# Minibinder design against a Mytilus globin domain-containing protein

The target is a globin domain-containing protein from Mytilus.

Target sequence: MSVRKALVFSKDEIRALKESWYVLWGDKTNNGIKMLMKLFKMHPESRAFYKEFKDLREQDMPANKRFRGLALSYMYKLTEYIDAVDDPDTLEDLMVTTCKAHHRRGLGPKHFKWMGSVMTSMVKETMKSTYLTELHKTSWTKLMDALVVVATDVQKTLKEESLDKIQIPEMTGVWRSPHNSPRF

Starting binder: NQDKVAAVLKFLRAEVAKHPGISKKELRKRAREKMAEVGLKDKEFQRHILEFADLYVEEQERKLAAAKQ

The predicted pose of the binder on its target:
Amino acid sequence: MSVRKALVFSKDEIRALKESWYVLWGDKTNNGIKMLMKLFKMHPESRAFYKEFKDLREQDMPANKRFRGLALSYMYKLTEYIDAVDDPDTLEDLMVTTCKAHHRRGLGPKHFKWMGSVMTSMVKETMKSTYLTELHKTSWTKLMDALVVVATDVQKTLKEESLDKIQIPEMTGVWRSPHNSPRF
Amino acid sequence: NQDKVAAVLKFLRAEVAKHPGISKKELRKRAREKMAEVGLKDKEFQRHILEFADLYVEEQERKLAAAKQ
């Protein structure tokens, strides 16, 4: 599937995404925390990318200031995607930017697949007390699958560019941010 | 605000189903009354809910137009 085709949403899909998102946005801090904790429960191997929280017990995560900040940053990034779903050019640029930053940290399509499964589970659980339709489920799957498509394309492009460069392995240093956890 | 937003959106979808010819103006009025009833006071959420109300009317108008053809 071409990248651009994966980013085009119908009016009904856009409405479904925006309305379900604003339900979640109504409790954004707690839903962000639930999202990250659900990532660790559904995909335990993901903890390897969140080493700054290695000593943080699950029961302490909701109150931890740094964990809450990360959770909120994920919610703000997702709202950028939701605000852009009716503009494929903007949505693509936002997703490419995210995927490039993740690639520099060693993250690729697999991480976004993990997040996609988490998001569909979150929407299903949160929306069950409201009128949840098949359209809501398929629209969120489509949005998160689009992110995986973009991540796959970015990974391929950046690997090809890297292979075209001269490398001196023992002199190649990679400086890392003091924050070890990926930003979404 | 999660439960309040969910309650208002559920209410609005039900109103459009019960009143297929409802105008945007009338649905917005009912949206404001429902938001006041549930205590949803956040102006940004209120603005988005009114936009969703308009979208629900537009969806119903498309369905009615298609059914008449």

All structures and binding outcomes here are computed, so experiments might show something different.

## 1. N1S and F45Y

The binder bearing N1S and F45Y is predicted to engage the target less tightly than the starting design, which remains the incumbent. Originally, binder Asn1 makes a backbone-to-backbone hydrogen bond with target Gly26, and Phe45 in helix 3 rests against target Trp25 and Gly26. The variant cannot be placed reliably, so neither mutation can be singled out.

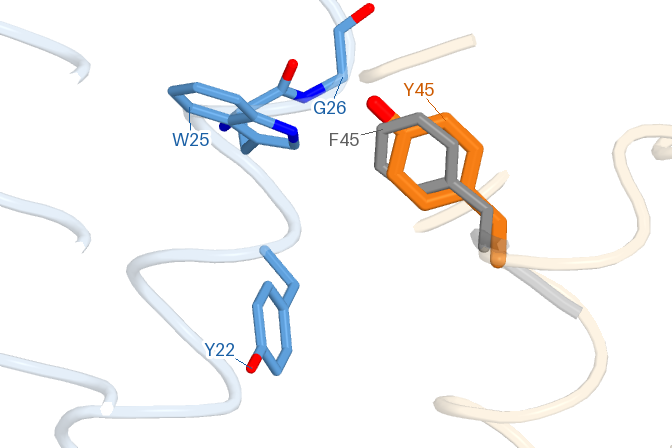
F45Y beside target Tyr22, Trp25 and Gly26, with the old side chain gray, the new one orange and target residues blue. Each close-up shows one of several predicted models, with close polar atoms joined by dashes; the text goes by what most predictions agree on, which may be fewer bonds.

## 2. L55I, E59Y and R62E

With L55I, E59Y and R62E, the modelled interaction is undermined. In the incumbent's helix 3, Leu55 touches target Arg15, while Glu59 and Arg62 form salt bridges with target Arg15 and Asp12, respectively. No dependable complex emerges, plausibly because both charge pairs are removed and an acid is placed near target Asp12.

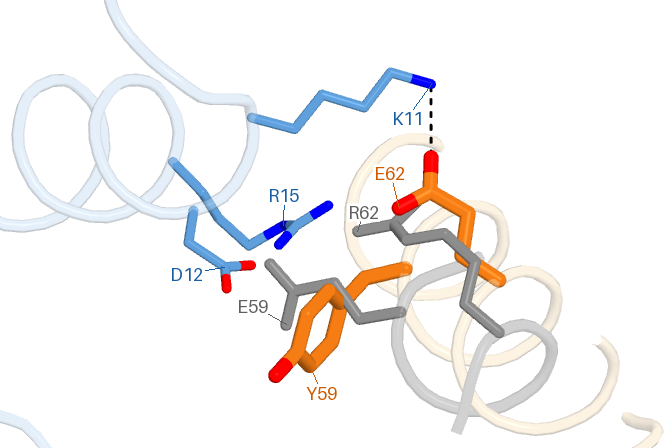
E59Y and R62E with target Lys11, Asp12 and Arg15.

## 3. N1R, L55F and Y56F

The sequence containing N1R, L55F and Y56F is expected to bind far more loosely. Binder Leu55 and Tyr56 normally lean on target Arg15, and Tyr56 hydrogen-bonds to target Glu19. Phenylalanine lacks the hydroxyl for that bond, which may contribute, although the variant's position on the target is uncertain.

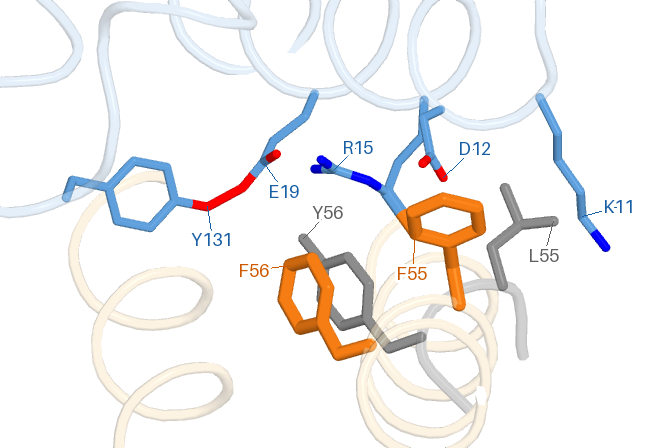
Y56F and L55F near target Arg15 and Glu19.

## 4. N1R

Here is how N1R fares alone: it is predicted to bind worse. The binder's first residue still touches target Gly26 but loses its backbone hydrogen bond, suggesting that a side-chain swap can disturb a main-chain contact. The drop is smaller than in variant 3, so the phenylalanines there probably add harm.

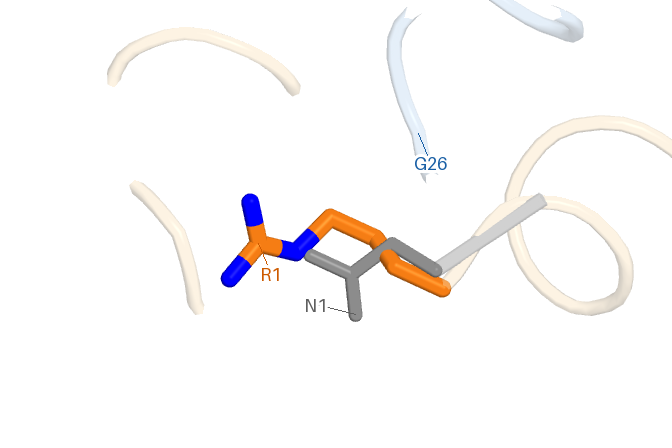
N1R next to target Gly26.

## 5. R13D

For R13D, the direction of predicted binding is downward. Arg13 in binder helix 1 forms a salt bridge with target Glu19, despite lying near the target's positive Arg15. The shorter, negative aspartate keeps no lasting contact, so the bridge seems to outweigh any relief from repulsion.

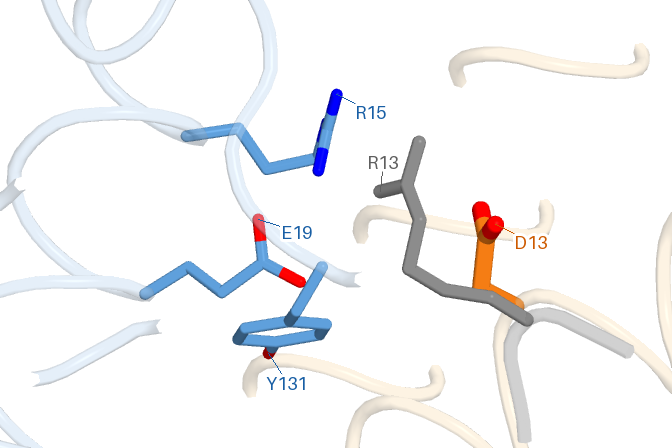
R13D with target Arg15, Glu19 and Tyr131.

## 6. K10E, R13Q and E59R

The binder bearing K10E, R13Q and E59R is computed to engage less tightly than the incumbent. Binder Lys10 has no regular partner, but the other mutations remove the charges that pair with target Glu19 and Arg15. That is a likely cause, though there is no trustworthy bound structure to inspect.

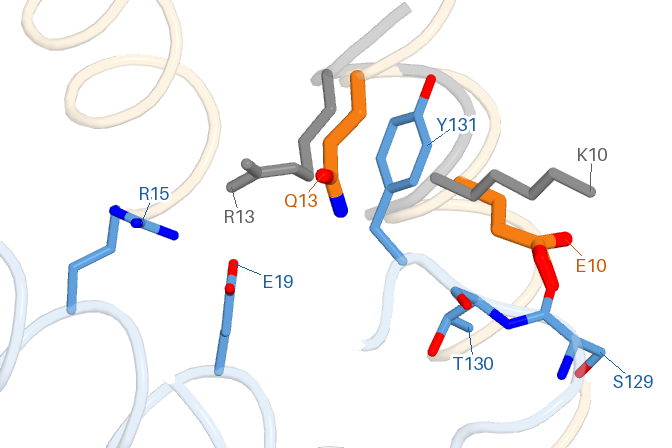
R13Q and K10E near target Arg15, Glu19, Thr130 and Tyr131.

## 7. H48R

Due to H48R, the predicted interaction is reinforced, and this variant becomes the incumbent. In binder helix 3, arginine keeps histidine's packing against target Tyr22 but not its hydrogen bond. Binder Val5 now reaches target Tyr22, and binder Phe52 reaches target Arg15, so the gain may come from how the helices settle.

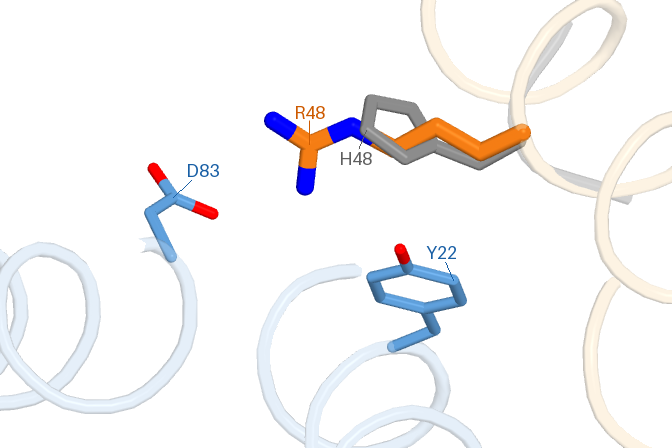
H48R with target Tyr22 and Asp83.

## 8. R48E

The sequence containing R48E is predicted to bind more loosely. Glutamate still lies against target Tyr22, which binder Phe45 now also touches, but binder Phe52 and Glu59 lose their packing against target Arg15. A negative charge may be poorly suited to a site near the target's Asp83.

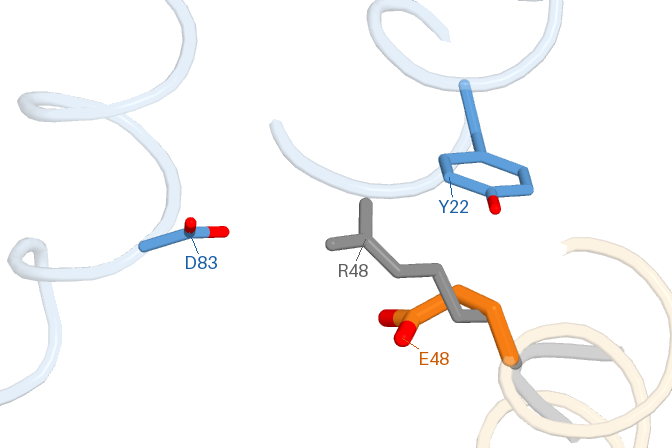
R48E with target Tyr22 and Asp83.

## 9. E44S and E59R

The verdict on E44S with E59R: modelled binding is far worse. Binder Glu44 only grazes target Trp25, whereas binder Glu59 pairs with target Arg15. Putting arginine opposite arginine is the likelier problem, but it is not tested alone, and the variant finds no convincing placement.

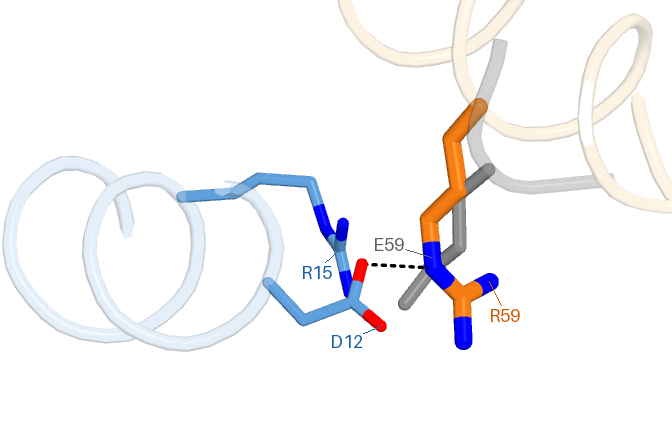
E59R beside target Asp12 and Arg15.

## 10. A6F and L9P

For A6F with L9P, predicted binding moves downward. In binder helix 1, Phe6 extends beyond alanine's contact with target Val23 to Met127, Lys128 and Tyr131, while position 9 trades target Glu19 for Tyr22. However, binder Asn1 and Gln2 lose their hydrogen bonds to target Gly26 and Asn31. Proline may distort the helix and displace its start, outweighing the added packing.

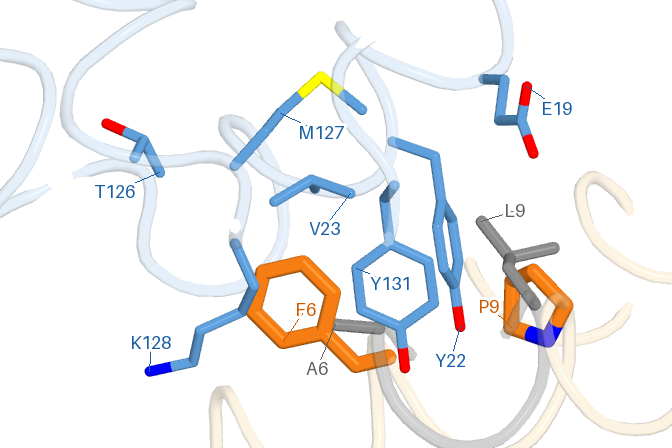
A6F and L9P among target Glu19, Tyr22, Val23, Met127, Lys128 and Tyr131.

## 11. Q2Y and A6L

The binder bearing Q2Y and A6L is expected to engage far less tightly than the incumbent. Binder Gln2 and Ala6 both sit against target Val23, and the glutamine hydrogen-bonds to target Asn31. Enlarging both may crowd this patch, though the new arrangement is too uncertain to tell.

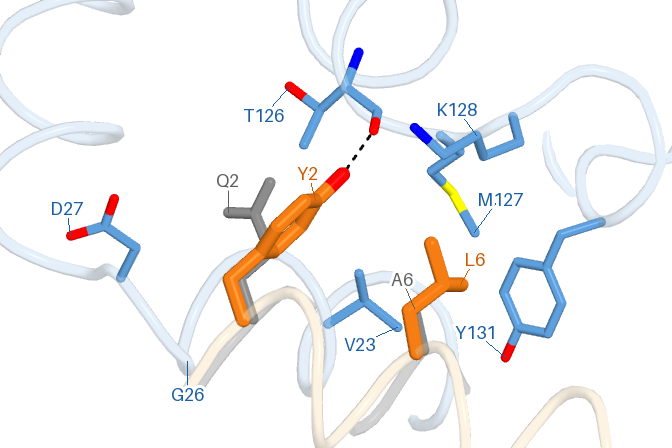
Q2Y and A6L near target Val23, Gly26, Asp27 and Met127.

## 12. E44D

With E44D, the computed interaction is essentially undisturbed, and the incumbent stays. Shortening this acid in binder helix 3 removes only a glancing contact with target Trp25, which apparently contributes little in this design.

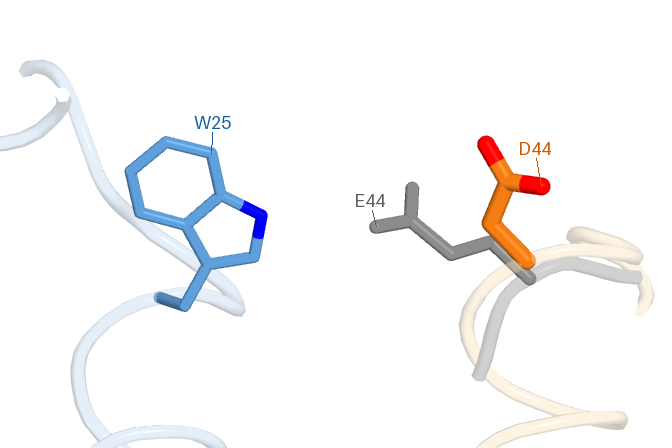
E44D beside target Trp25.

## 13. N1D, L9F and F45L

The sequence containing N1D, L9F and F45L is predicted to bind far more tightly and becomes the incumbent. Binder Asp1 preserves the backbone bond to target Gly26. Where binder Leu9 touches only target Glu19, phenylalanine also covers Tyr22 and Val23. Binder position 45 keeps target Trp25 and exchanges Gly26 for Tyr22.

Elsewhere, binder Ala6 shifts from target Val23 to Thr130, and binder Glu58 gains a salt bridge with target Lys11. Broader hydrophobic coverage by the new ring is a plausible explanation, but the credit belongs to the mutations jointly.

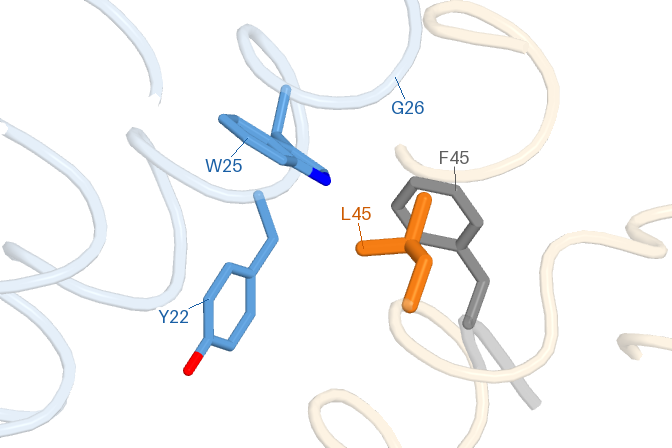
F45L with target Tyr22, Trp25 and Gly26.

## 14. D1A, F9L and R48F

Here is how the D1A, F9L and R48F variant fares: its predicted binding is far worse. Binder Ala1 loses the backbone bond to target Gly26, and Leu9 merely brushes target Glu19 and Val23. Binder Phe48 contacts target Tyr22 and Trp25 but cannot replace the salt bridge that the incumbent's Arg48 now makes with target Asp83. Any of these losses could matter.

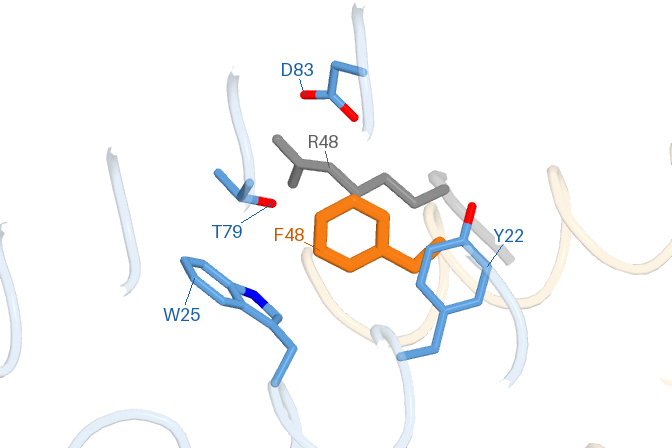
R48F among target Tyr22, Trp25, Thr79 and Asp83.

## 15. R13M, L45F and F52E

For R13M, L45F and F52E, the direction of modelled binding is sharply downward. Binder Met13 retains contact with target Tyr131 but forfeits the salt bridge to Glu19. Binder Phe45 and Glu52 both leave target Tyr22. Although Glu52 hydrogen-bonds to the backbone of target Glu19, setting an acid beside that acid while removing its arginine partner is probably costly.

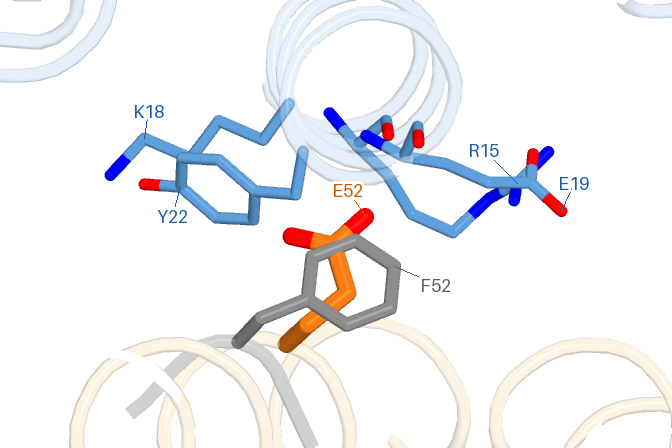
F52E with target Arg15, Lys18, Glu19 and Tyr22.

## 16. V8S and F52I

The binder bearing V8S and F52I is predicted to engage more tightly than the incumbent and replaces it. Binder position 8 has no persistent target contact before or after. Binder Ile52 gives up target Arg15 but still covers Lys18, Glu19 and Tyr22.

Binder Glu44 now nestles against target Trp25 and hydrogen-bonds to it, and binder Ala6 returns from target Thr130 to Val23. Meanwhile, binder Leu45 loses target Tyr22, and binder Glu58 loses its bridge to target Lys11. Smaller side chains may let the helices reseat, but these mixed changes do not clearly explain the gain.

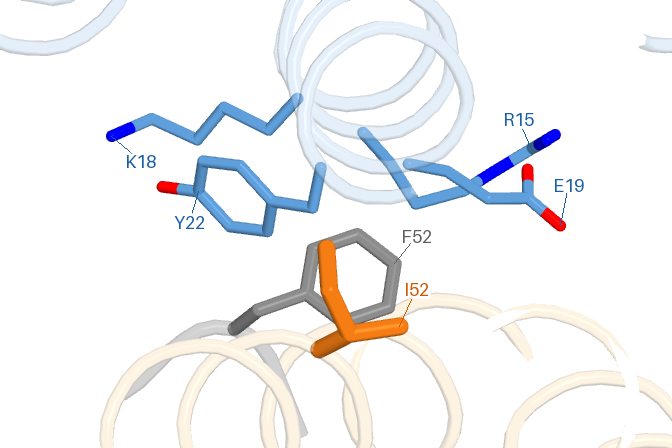
F52I with target Arg15, Lys18, Glu19 and Tyr22.

## 17. Q2M

With Q2M, the predicted interaction is about unchanged, so the incumbent keeps Gln2. Methionine maintains contact with target Val23 and swaps the hydrogen bond to Asn31 for packing against target Asp27, apparently an even trade.

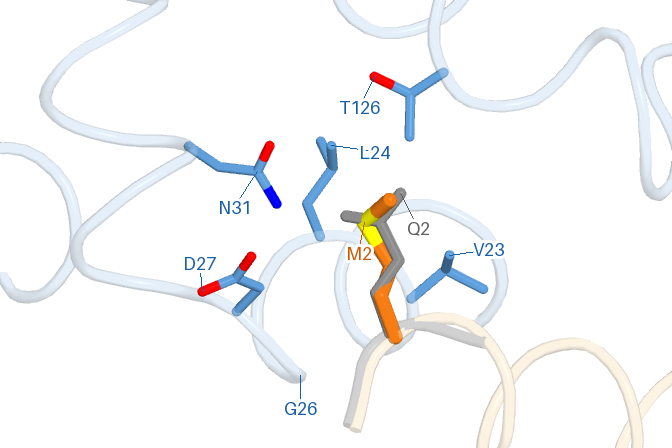
Q2M near target Val23, Asp27 and Asn31.

## What the predictions favor

The best design is variant 16, which carries N1D, V8S, L9F, F45L, H48R and F52I and is predicted to bind far better than the start.

Final binder: DQDKVAASFKFLRAEVAKHPGISKKELRKRAREKMAEVGLKDKELQRRILEIADLYVEEQERKLAAAKQ

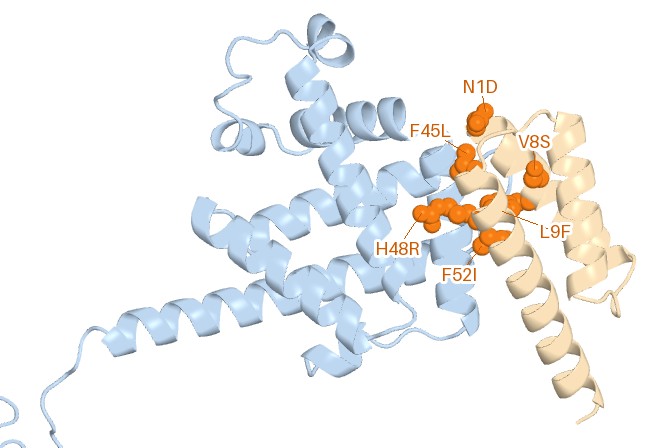
The final complex, with the target pale blue, the binder pale orange and side chains that differ from the start as orange spheres.

The predictions favor hydrophobic coverage around target Tyr22, Val23 and Trp25, supplied by an aromatic ring at binder position 9 and aliphatic side chains at 45 and 52, although each arrives alongside other mutations. Small binder residues Val5 and Ala6 adjoin this patch. Asparagine or aspartate at position 1 preserves the backbone bond to target Gly26, while position 2 accepts glutamine or methionine.

Around that center, the models prefer complementary charges: binder Arg13, Arg48 and Arg62 face target Glu19, Asp83 and Asp12, and binder Glu51 and Glu59 face target Lys18 and Arg15. Binder Tyr56 adds a hydrogen bond to target Glu19.

They disfavor acids at binder positions 13 and 48 and arginine at 1. On evidence from combined mutations only, they also argue against charge reversal at 59 or 62, an acid at 52, proline at 9, loss of the hydroxyl at 56, and enlarging positions 2 and 6 together.